A glutamate stands at the head of an otherwise nonpolar run of strand in the target, a bacterial YCII-related domain-containing protein. Around it, strands, helices and short loops make up the site that an antibody Fv is designed to cover.

Target sequence: MMHAITLTYLRSEEEISAHLEAHKQWLMRGIKEGKILFAGPVDNHAGGFILMRGNDKPLIHAFLQEDPFIEHNIAEAVLLSFEPLLCAQGVPVAWADKAKFI

Starting design: VH: QVQLVQSGAEVKKPGASVKVSCKASGYTFTGYLINWVRQAPRQGLEWMGMINPKNGNARYAQKFKDRVTMTRDTSTSTVYMELSSLRSEDTAVYYCARRDHIIDPGSYTEYWGQGTLVTVSS VL: DIVMTQTPLSLSVTPGQPASISCRSSESLLRALGINYLYWYLHKPGQPPQLLIYLASNRQSGVPDRFSGSGSGTDFTLKISRVEAEDVGVYYCMQSLRLPFTFGGGTKVEIK

In silico complex, binder last:
């Protein structure tokens, strides 16, 4: 199961910048643990996008609550979950274990 | 069963302070935010601020920032809103409400306390 | 601060008839992935506010399907397809895009 997460920033750019390094460390930990697949800003830097994998939504929720942006009321997240059914060649099988590779 | 139970009604004089409590039960207290919203008589809803009970971080509406303090006690699963230098226009019903910073469409739910009437009279 | 303007200020509706409430924001509430940070609440006398609609169009669990939210950007609408006696109260929109969160002025719905 995949989770598309959009972050909207509730606070000023100064406050975002003040917590950005801690947020990046949280992102890197999620990547090293295999929970986060991609992360990046939206075009205007008004928000962020995170693609995660995992089959246990409570665990996904708990991990997101550890994001410094969430902890310090810098951002709010919207979580959109889906099961990959179709997948391009070259994607690791572990990311799309129920998908048809085309 | 998620529940927020607020302290009882209070009558105060101008210049005093009031501290309203909001006791949470039925969920992991540190996993969700608490908002404070008030309604004065014949007025609309007004957001006052929020607190993250995990770390105690609070954010206040500018209108209240010099007079409001939000705190929590994790050992009793209780948040507090203290409003100082009370004026007659602070007469209102004060609500606490649980908010999740992480919204999962299809399962998002808000829970509200019953409200606390604070009357400020000279 | 983002200003939220509701119209009308009040509605008097025959039971079983539809009702429509408009909310306009001073800035666009539309962000990435097509998400609008707009909420609708019902405040009945003697009760706390009740969330009806979150993120412009999603009903909270337990809210009857006669309530629907629509709109995007700066213009939003709450519709009640068949007003019932229990729907009486004051309806508020709220934005959650930025702090401070701000409410509209409210729309009172009554049965005539």
């Amino acid at each position: 199961m995949m989770h598309a997460i959009t972050l909207t920033y509730l606070r000023s750019e100064e406050e975002i910048s003040a917590h950005l390094e801690a947020h990046k460390q949280w992102l890197m930990r999620g990547i090293k643990e295999g929970k986060i697949l991609f992360a990046g800003p939206v075009d205007n830097h008004a928000g962020g996008f995170i693609l995660m994998r995992g089959n246990d939504k409570p665990l996904i929720h708990a991990f997101l609550q550890e994001d410094p942006f969430i902890e310090h009321n810098i951002a709010e997240a919207v979580l959109l979950s889906f099961e990959p059914l179709l997948c391009a060649q070259g994607v690791p099988v572990a990311w799309a274990d129920k998908a048809k590779f085309i | 069963q998620v529940q927020l139970v607020q302290s009882g009604a209070e009558v105060k004089k101008p210049g005093a302070s009031v501290k309203v409590s909001c006791k949470a039960s039925g969920y992991t207290f540190t996993g969700y935010l608490i908002n404070w919203v008030r309604q004065a008589p014949r007025q609309g809803l007004e957001w006052m601020g929020m607190i993250n009970p995990k770390n105690g971080n609070a954010r206040y509406a500018q209108k209240f920032k010099d007079r409001v303090t939000m705190t929590r006690d994790t050992s009793t699963s209780t948040v507090y809103m203290e409003l100082s230098s009370l004026r007659s226009e602070d007469t209102a019903v004060y609500y606490c409400a649980r908010r999740d910073h992480i919204i999962d469409p299809g399962s998002y739910t808000e829970y509200w306390g019953q409200g606390t009437l604070v009357t400020v009279s000279s | 601060d983002i200003v939220m303007t509701q119209t009308p200020l009040s509605l008097s509706v025959t039971p079983g008839q539809p009702a429509s409430i408009s909310c306009r924001s001073s800035e666009s509430l539309l962000r990435a992935l097509g998400i609008n940070y707009l909420y609708w609440y019902l405040h009945k006398p003697g009760q706390p506010p009740q969330l009806l609609i979150y993120l412009a169009s999603n009903r909270q669990s337990g809210v009857p399907d006669r309530f629907s939210g629509s709109g995007s950007g700066t213009d939003f609408t709450l519709k009640i397809s068949r007003v019932e006696a229990e729907d009486v109260g004051v309806y508020y929109c709220m934005q959650s895009l930025r702090l401070p969160f701000t409410f509209g002025g409210g729309t009172k719905v009554e049965i005539k």

All structures and outcomes here are computed predictions, and none has been checked by experiment. Binder residues carry H: for the heavy chain or L: for the light chain, target residues have no prefix, and numbering is sequential along each chain.

In the starting design, CDR-H3 lies along the strand from that glutamate, E76, to L80 and reaches the helical residues K57, H61, L64 and Q65. CDR-H2 meets E71, H72 and N73, while the light chain covers T6, T8, V42, F49 and V78. Each trial is made on, and compared with, the best design so far, called the template.

Trial 1 makes the swap H:N57→V in CDR-H2, where the asparagine only grazes E71, H72 and N73. The variant scores above the starting design and becomes the template. The valine rests against H72. A small nonpolar side chain may suit this spot better than an amide with no hydrogen-bond partner on the target.

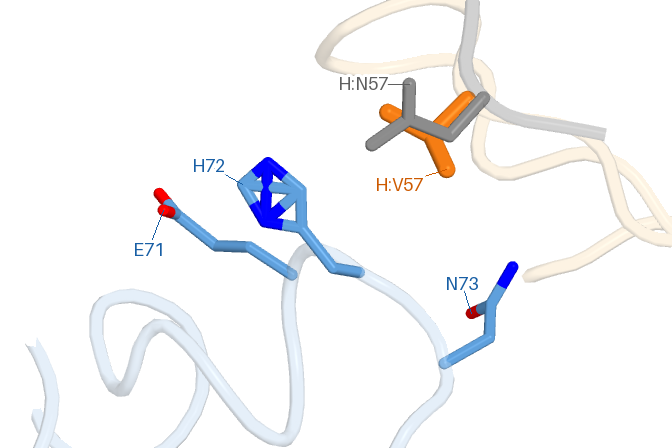
H:N57→V beside E71, H72 and N73, with the old side chain gray, the new one orange and the target's residues blue. These views use one predicted model apiece and draw its polar contacts as dashes; some don't hold up in repeat predictions, and the text doesn't count them.

Trial 2 tests H:R99→S, replacing a CDR-H3 arginine that forms a salt bridge with E76. The modelled interface deteriorates sharply, and the arginine stays. The variant cannot be placed on the target with confidence. Serine has neither the charge nor the reach of arginine, so loss of the salt bridge is the likely cause.

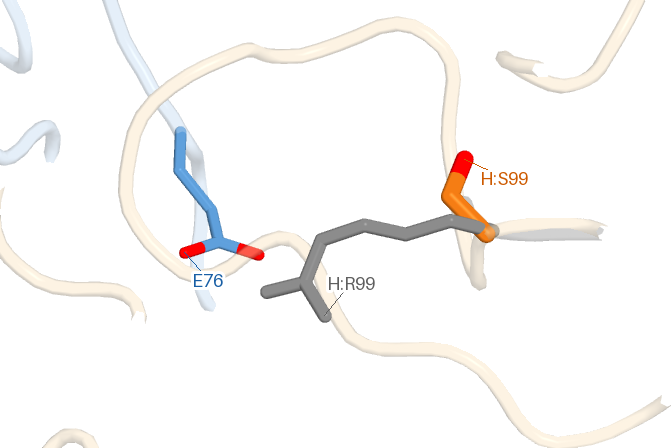
H:R99→S near E76, with the variant laid onto the template's pose.

Trial 3 moves to CDR-L3 with L:L99→D. The leucine lies against L10 and R11 and shares a backbone hydrogen bond with L10. This design comes out behind in the prediction and is dropped. The aspartate forms a salt bridge with R11, but the contacts with L10 disappear, as do those of L:R31 and L:A32 with D43. The new charge pair apparently cannot make up for the lost nonpolar contact and backbone pairing.

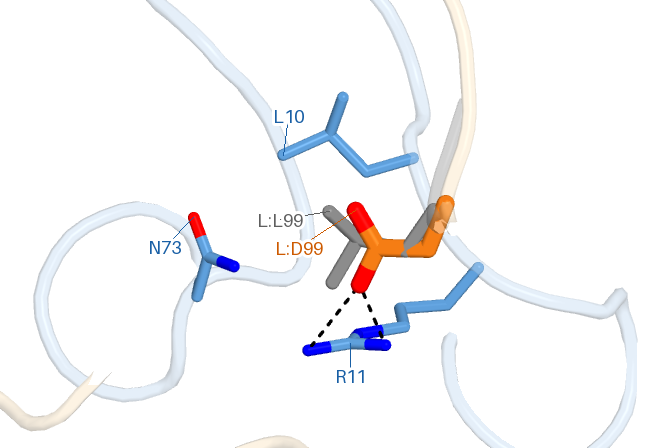
L:L99→D with L10, R11 and N73.

Trial 4 combines H:G31→S in CDR-H1 with H:D104→T in CDR-H3. The glycine backbone hydrogen-bonds to Q65, and the aspartate pairs with K57 and touches L79. The double variant is expected to be a stronger binder, and both swaps are kept. Serine preserves the bond to Q65, while threonine gives up the salt bridge and only brushes L79. Nearby, H:I102 gains contact with L79 and H:I103 loses contact with V78. The loop may settle more favorably, but neither swap can be credited alone.

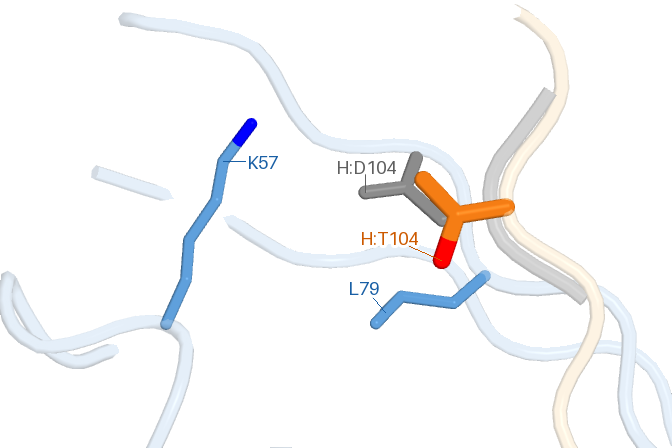
H:D104→T with K57 and L79.

Trial 5 shortens the valine resting against H72, through H:V57→A. The prediction is essentially unchanged, so the template keeps valine. Alanine makes a backbone hydrogen bond to N73, H:H101 also engages N73 and H:R59 meets R11, while H:I102 loses A77. Since both small nonpolar residues serve, the valine's contact with H72 seems dispensable.

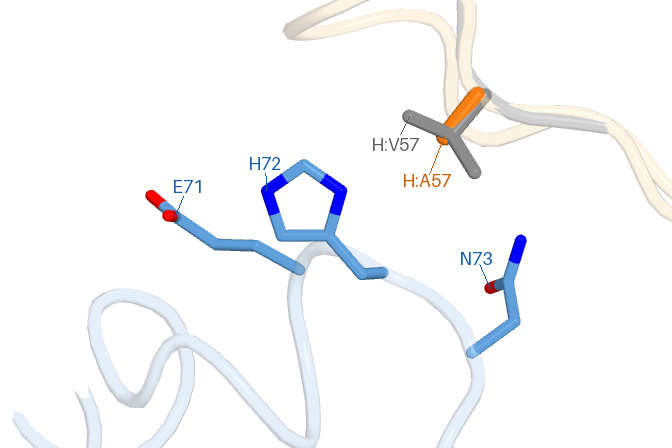
H:V57→A with E71, H72 and N73.

In trial 6, L:L97→G removes a CDR-L3 side chain that sits against T8. The variant scores below the template and is set aside. Glycine makes only glancing contact with T8, Y9 and L10. L:R31 now touches T8 and H:I103 touches E76, but the CDR-L1 contacts with D43 are lost. The leucine may help hold the light-chain loops in position, which a flexible glycine would do less well.

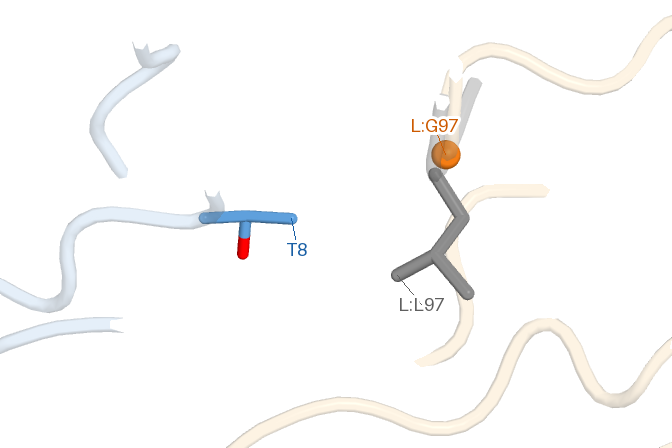
L:L97→G next to T8.

Trial 7 makes L:Y37→L in CDR-L1, where the tyrosine hydrogen-bonds to T8 and lies against both T8 and V78. The modelled interface improves, and the leucine joins the template. It retains only the packing against T8, but L:I35 now reaches T6 and L:F101 reaches L10. A smaller side chain plausibly lets its neighbors sit closer to the target, outweighing the lost hydrogen bond.

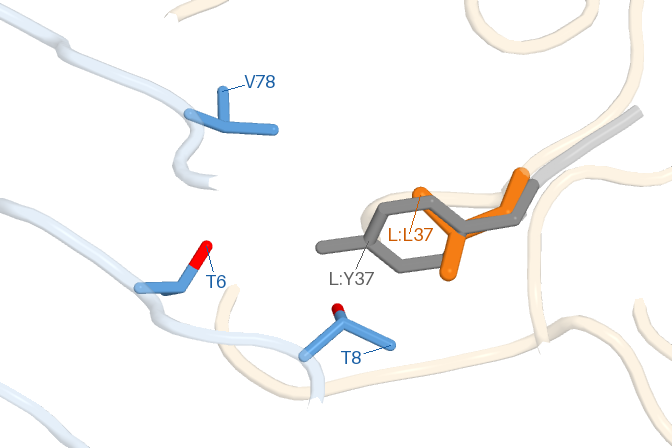
L:Y37→L with T6, T8 and V78.

Trial 8 pairs H:I103→P in CDR-H3 with L:R98→L in CDR-L3. The isoleucine's backbone hydrogen-bonds to the backbone of A77 and L79, whereas the arginine hardly reaches Y9 and L10. The pair comes out far behind in the prediction, and neither swap is kept. No reliable pose emerges. Proline lacks the amide hydrogen needed for full strand pairing, which makes it the likelier culprit, though the two swaps are not tested apart.

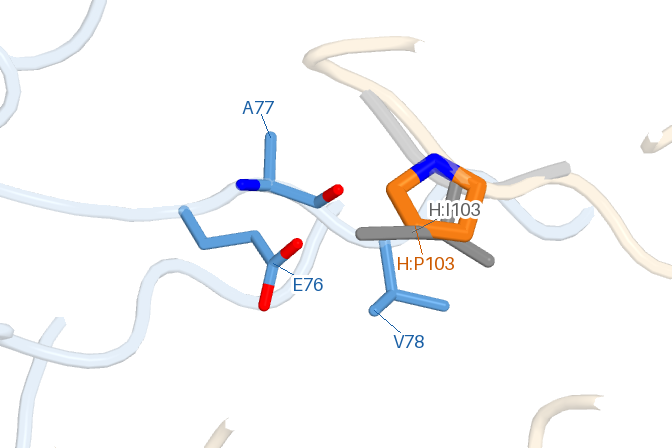
H:I103→P with E76, A77 and V78.

Trial 9 tries H:H101→P in CDR-H3. The histidine touches I70 and shares a backbone hydrogen bond with A77. This variant scores above the template and replaces it. Proline keeps both interactions and adds contact with E76. The bond to A77 presumably uses the residue's carbonyl, which proline still offers, and the ring may stiffen the loop in a shape that fits the strand.

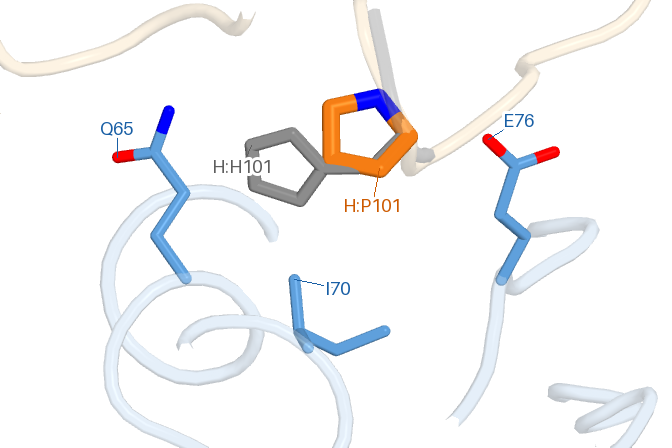
H:H101→P with Q65, I70 and E76.

Trial 10 applies H:P101→K to that proline, which contacts I70, E76 and the A77 backbone. A weaker binder is expected, so proline remains. The lysine lies along Q65 and I70 without the bond to A77. H:S31 and H:I102 lose their hold on Q65, and H:D100 loses its hydrogen bond to H61. A long, flexible residue probably unsettles the loop by more than new contacts elsewhere, with E76 and L80, can repay.

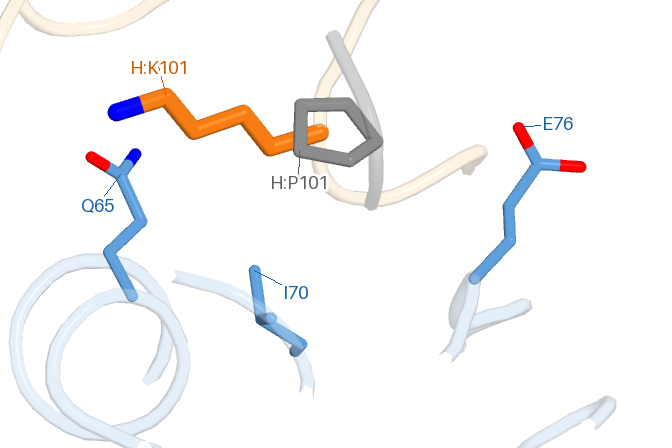
H:P101→K with Q65, I70 and E76.

Trial 11 brings together H:R99→N and L:L33→Y. The arginine is the salt-bridge partner of E76, and the CDR-L1 leucine sits against T6 and F49. The design scores far below the template and is discarded. Its placement is too uncertain for contacts to be read. Losing the positive charge could be enough, as trial 2 suggests, so the effect of the bulkier tyrosine remains unknown.

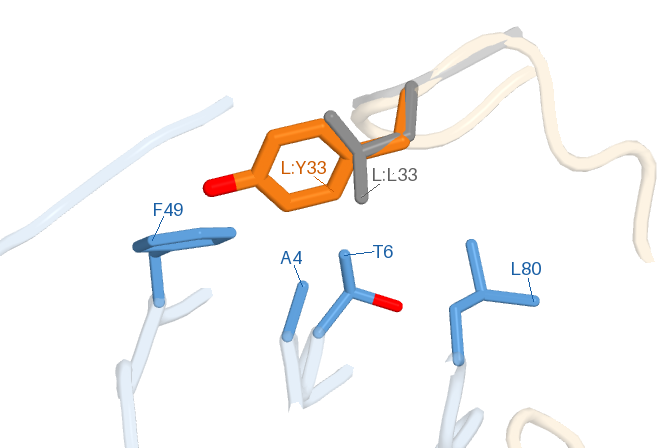
L:L33→Y with A4, T6, F49 and L80, the variant laid onto the template's pose.

Trial 12 couples H:R99→T with L:F101→M, changing the arginine at E76 and the CDR-L3 phenylalanine that touches L10. A much weaker binder is predicted, and the template stands. Again there is no trustworthy pose. Serine, asparagine and threonine at H:99 all remove the charge facing E76, which points to a shared cause and leaves the methionine unjudged.

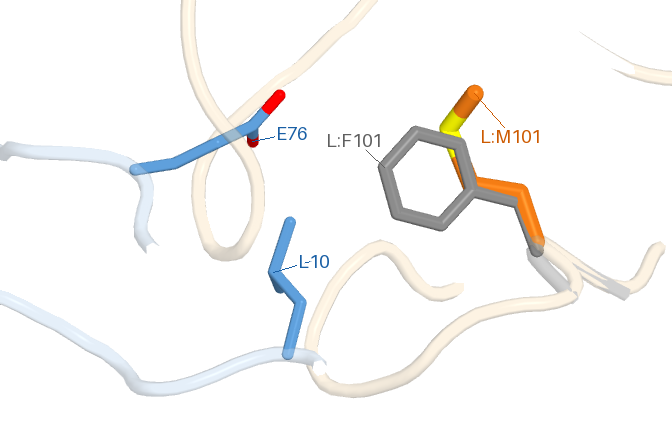
L:F101→M with L10 and E76, the variant laid onto the template's pose.

Trial 13 makes H:I102→H in CDR-H3, where the isoleucine nestles among H61, L64, Q65, A77 and L79. The modelled interface deteriorates severely, and isoleucine is retained. The prediction settles on no dependable arrangement of the complex. This pocket between helix and strand has a largely nonpolar lining, and it probably accommodates a flat, polar ring much less readily than a branched aliphatic chain.

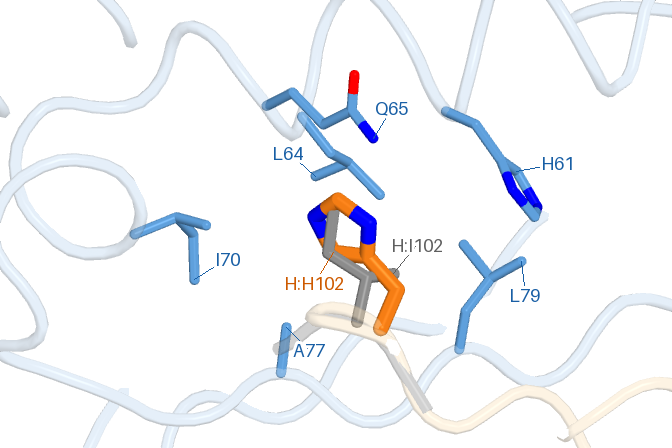
H:I102→H with H61, L64, Q65, I70, A77 and L79.

Trial 14 tests H:I103→Y at the neighboring residue, which holds A77 and L79 through its backbone. The variant comes out behind in the prediction and is not carried forward. Tyrosine preserves the backbone bonds, adds a hydrogen bond to E76 and lies against E76 and V78. These contacts do not explain the result, a reminder that added interactions need not improve a design.

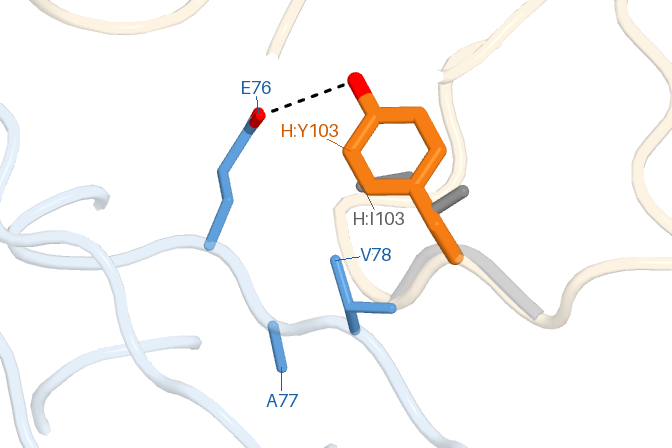
H:I103→Y with E76, A77 and V78.

In trial 15, H:L33→W enlarges a CDR-H1 residue that just skims N73. It scores about level with the template, which keeps leucine. Tryptophan spreads over H72 and N73. As at H:57, extra contact with this patch appears to be tolerated without adding much.

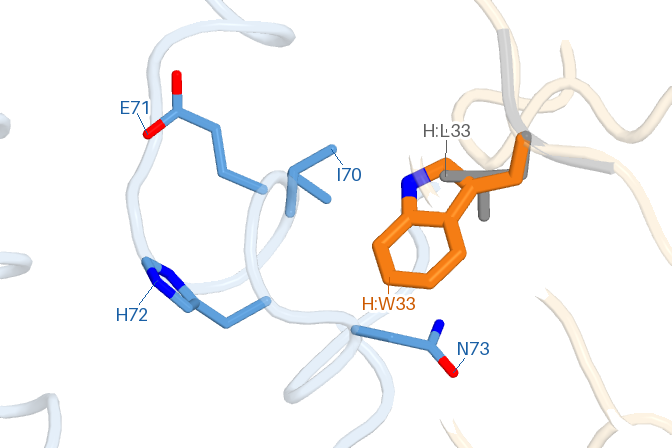
H:L33→W with I70, E71, H72 and N73.

Trial 16 makes H:P101→D, replacing the proline that touches I70 and E76 and bonds to the A77 backbone. The design falls far behind in the prediction, so proline stays. Aspartate finds no consistent contact with the target, and L:F101 loses L10. Repulsion from E76, on top of the loss of proline's rigidity, may explain why it fares worse than lysine.

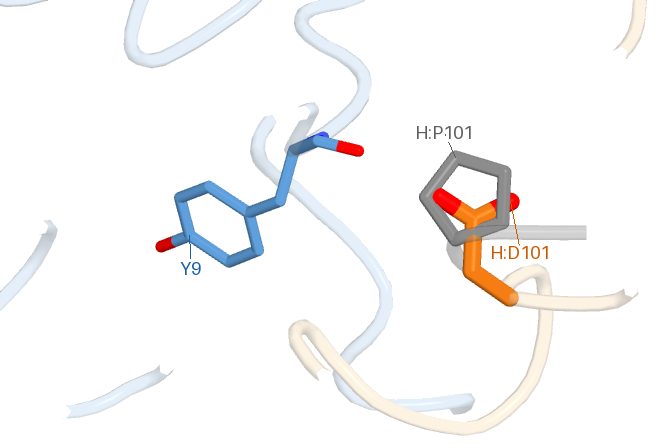
H:P101→D with Y9, the old binder laid onto the new pose.

Trial 17 restores a starting residue through H:T104→D, where the threonine is only faintly in touch with K57 and L79. The prediction shows no real change, and the template keeps threonine. Aspartate regains the K57 salt bridge, hydrogen-bonds to H61 and touches H61 and L79, while L:R31 forms a salt bridge with D43. In exchange, H:D100 loses its bond to H61, and H:I102 loses H61 and L79. Gains and losses seem to cancel. Because the template has changed since trial 4, this does not settle which swap helped there.

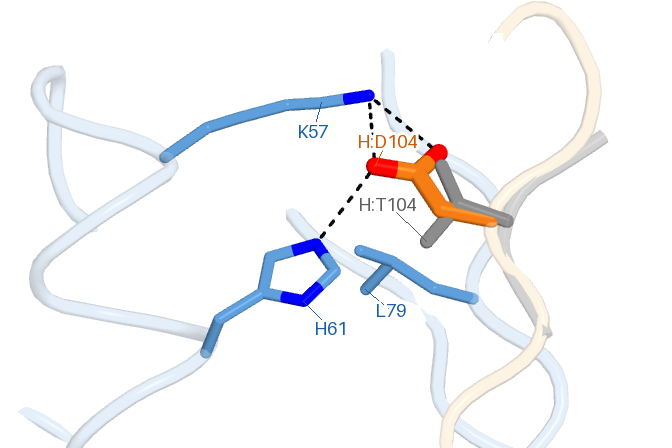
H:T104→D with K57, H61 and L79.

The best design overall is the template from trial 9, carrying H:G31→S, H:N57→V, H:H101→P, H:D104→T and L:Y37→L. It scores far above the starting design, and its interface is predicted with confidence.

Final design: VH: QVQLVQSGAEVKKPGASVKVSCKASGYTFTSYLINWVRQAPRQGLEWMGMINPKNGVARYAQKFKDRVTMTRDTSTSTVYMELSSLRSEDTAVYYCARRDPIITPGSYTEYWGQGTLVTVSS VL: DIVMTQTPLSLSVTPGQPASISCRSSESLLRALGINLLYWYLHKPGQPPQLLIYLASNRQSGVPDRFSGSGSGTDFTLKISRVEAEDVGVYYCMQSLRLPFTFGGGTKVEIK

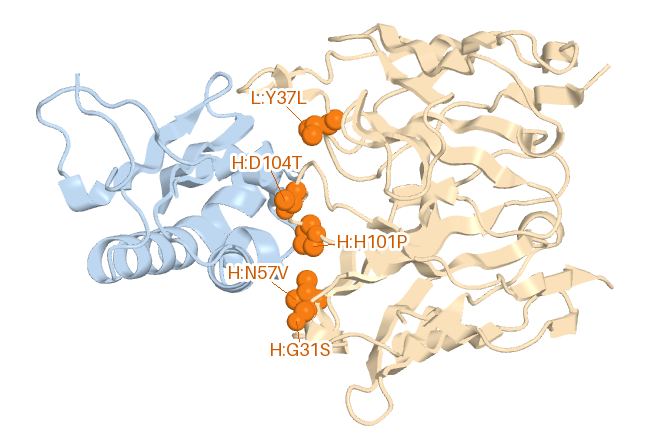
The whole final complex, with the target pale blue, the binder pale orange and the side chains that differ from the start as orange spheres.

The predictions favor a binder anchored by CDR-H3 along the strand from E76 to L80. They call for arginine at H:99 to pair with E76, and isoleucine at H:102 to fill the pocket between helix and strand. Proline is the best residue tried at H:101, where lysine is unfavorable and aspartate much more so. At H:103 they favor isoleucine, with its backbone free to pair with A77 and L79. Tyrosine does worse there, and proline is suspect.

On the light chain, the predictions prefer leucine at L:37, L:97 and L:99, facing the stretch from T8 to R11, over tyrosine, glycine and aspartate respectively. There is more freedom near H72 and N73, where H:57 takes valine or alanine and H:33 takes leucine or tryptophan, and at H:104, where threonine and aspartate come out alike. The changes to avoid are removing the positive charge at E76, putting an acid at H:101, placing a polar ring in the H:102 pocket, and trading the contact with L10 for a salt bridge to R11.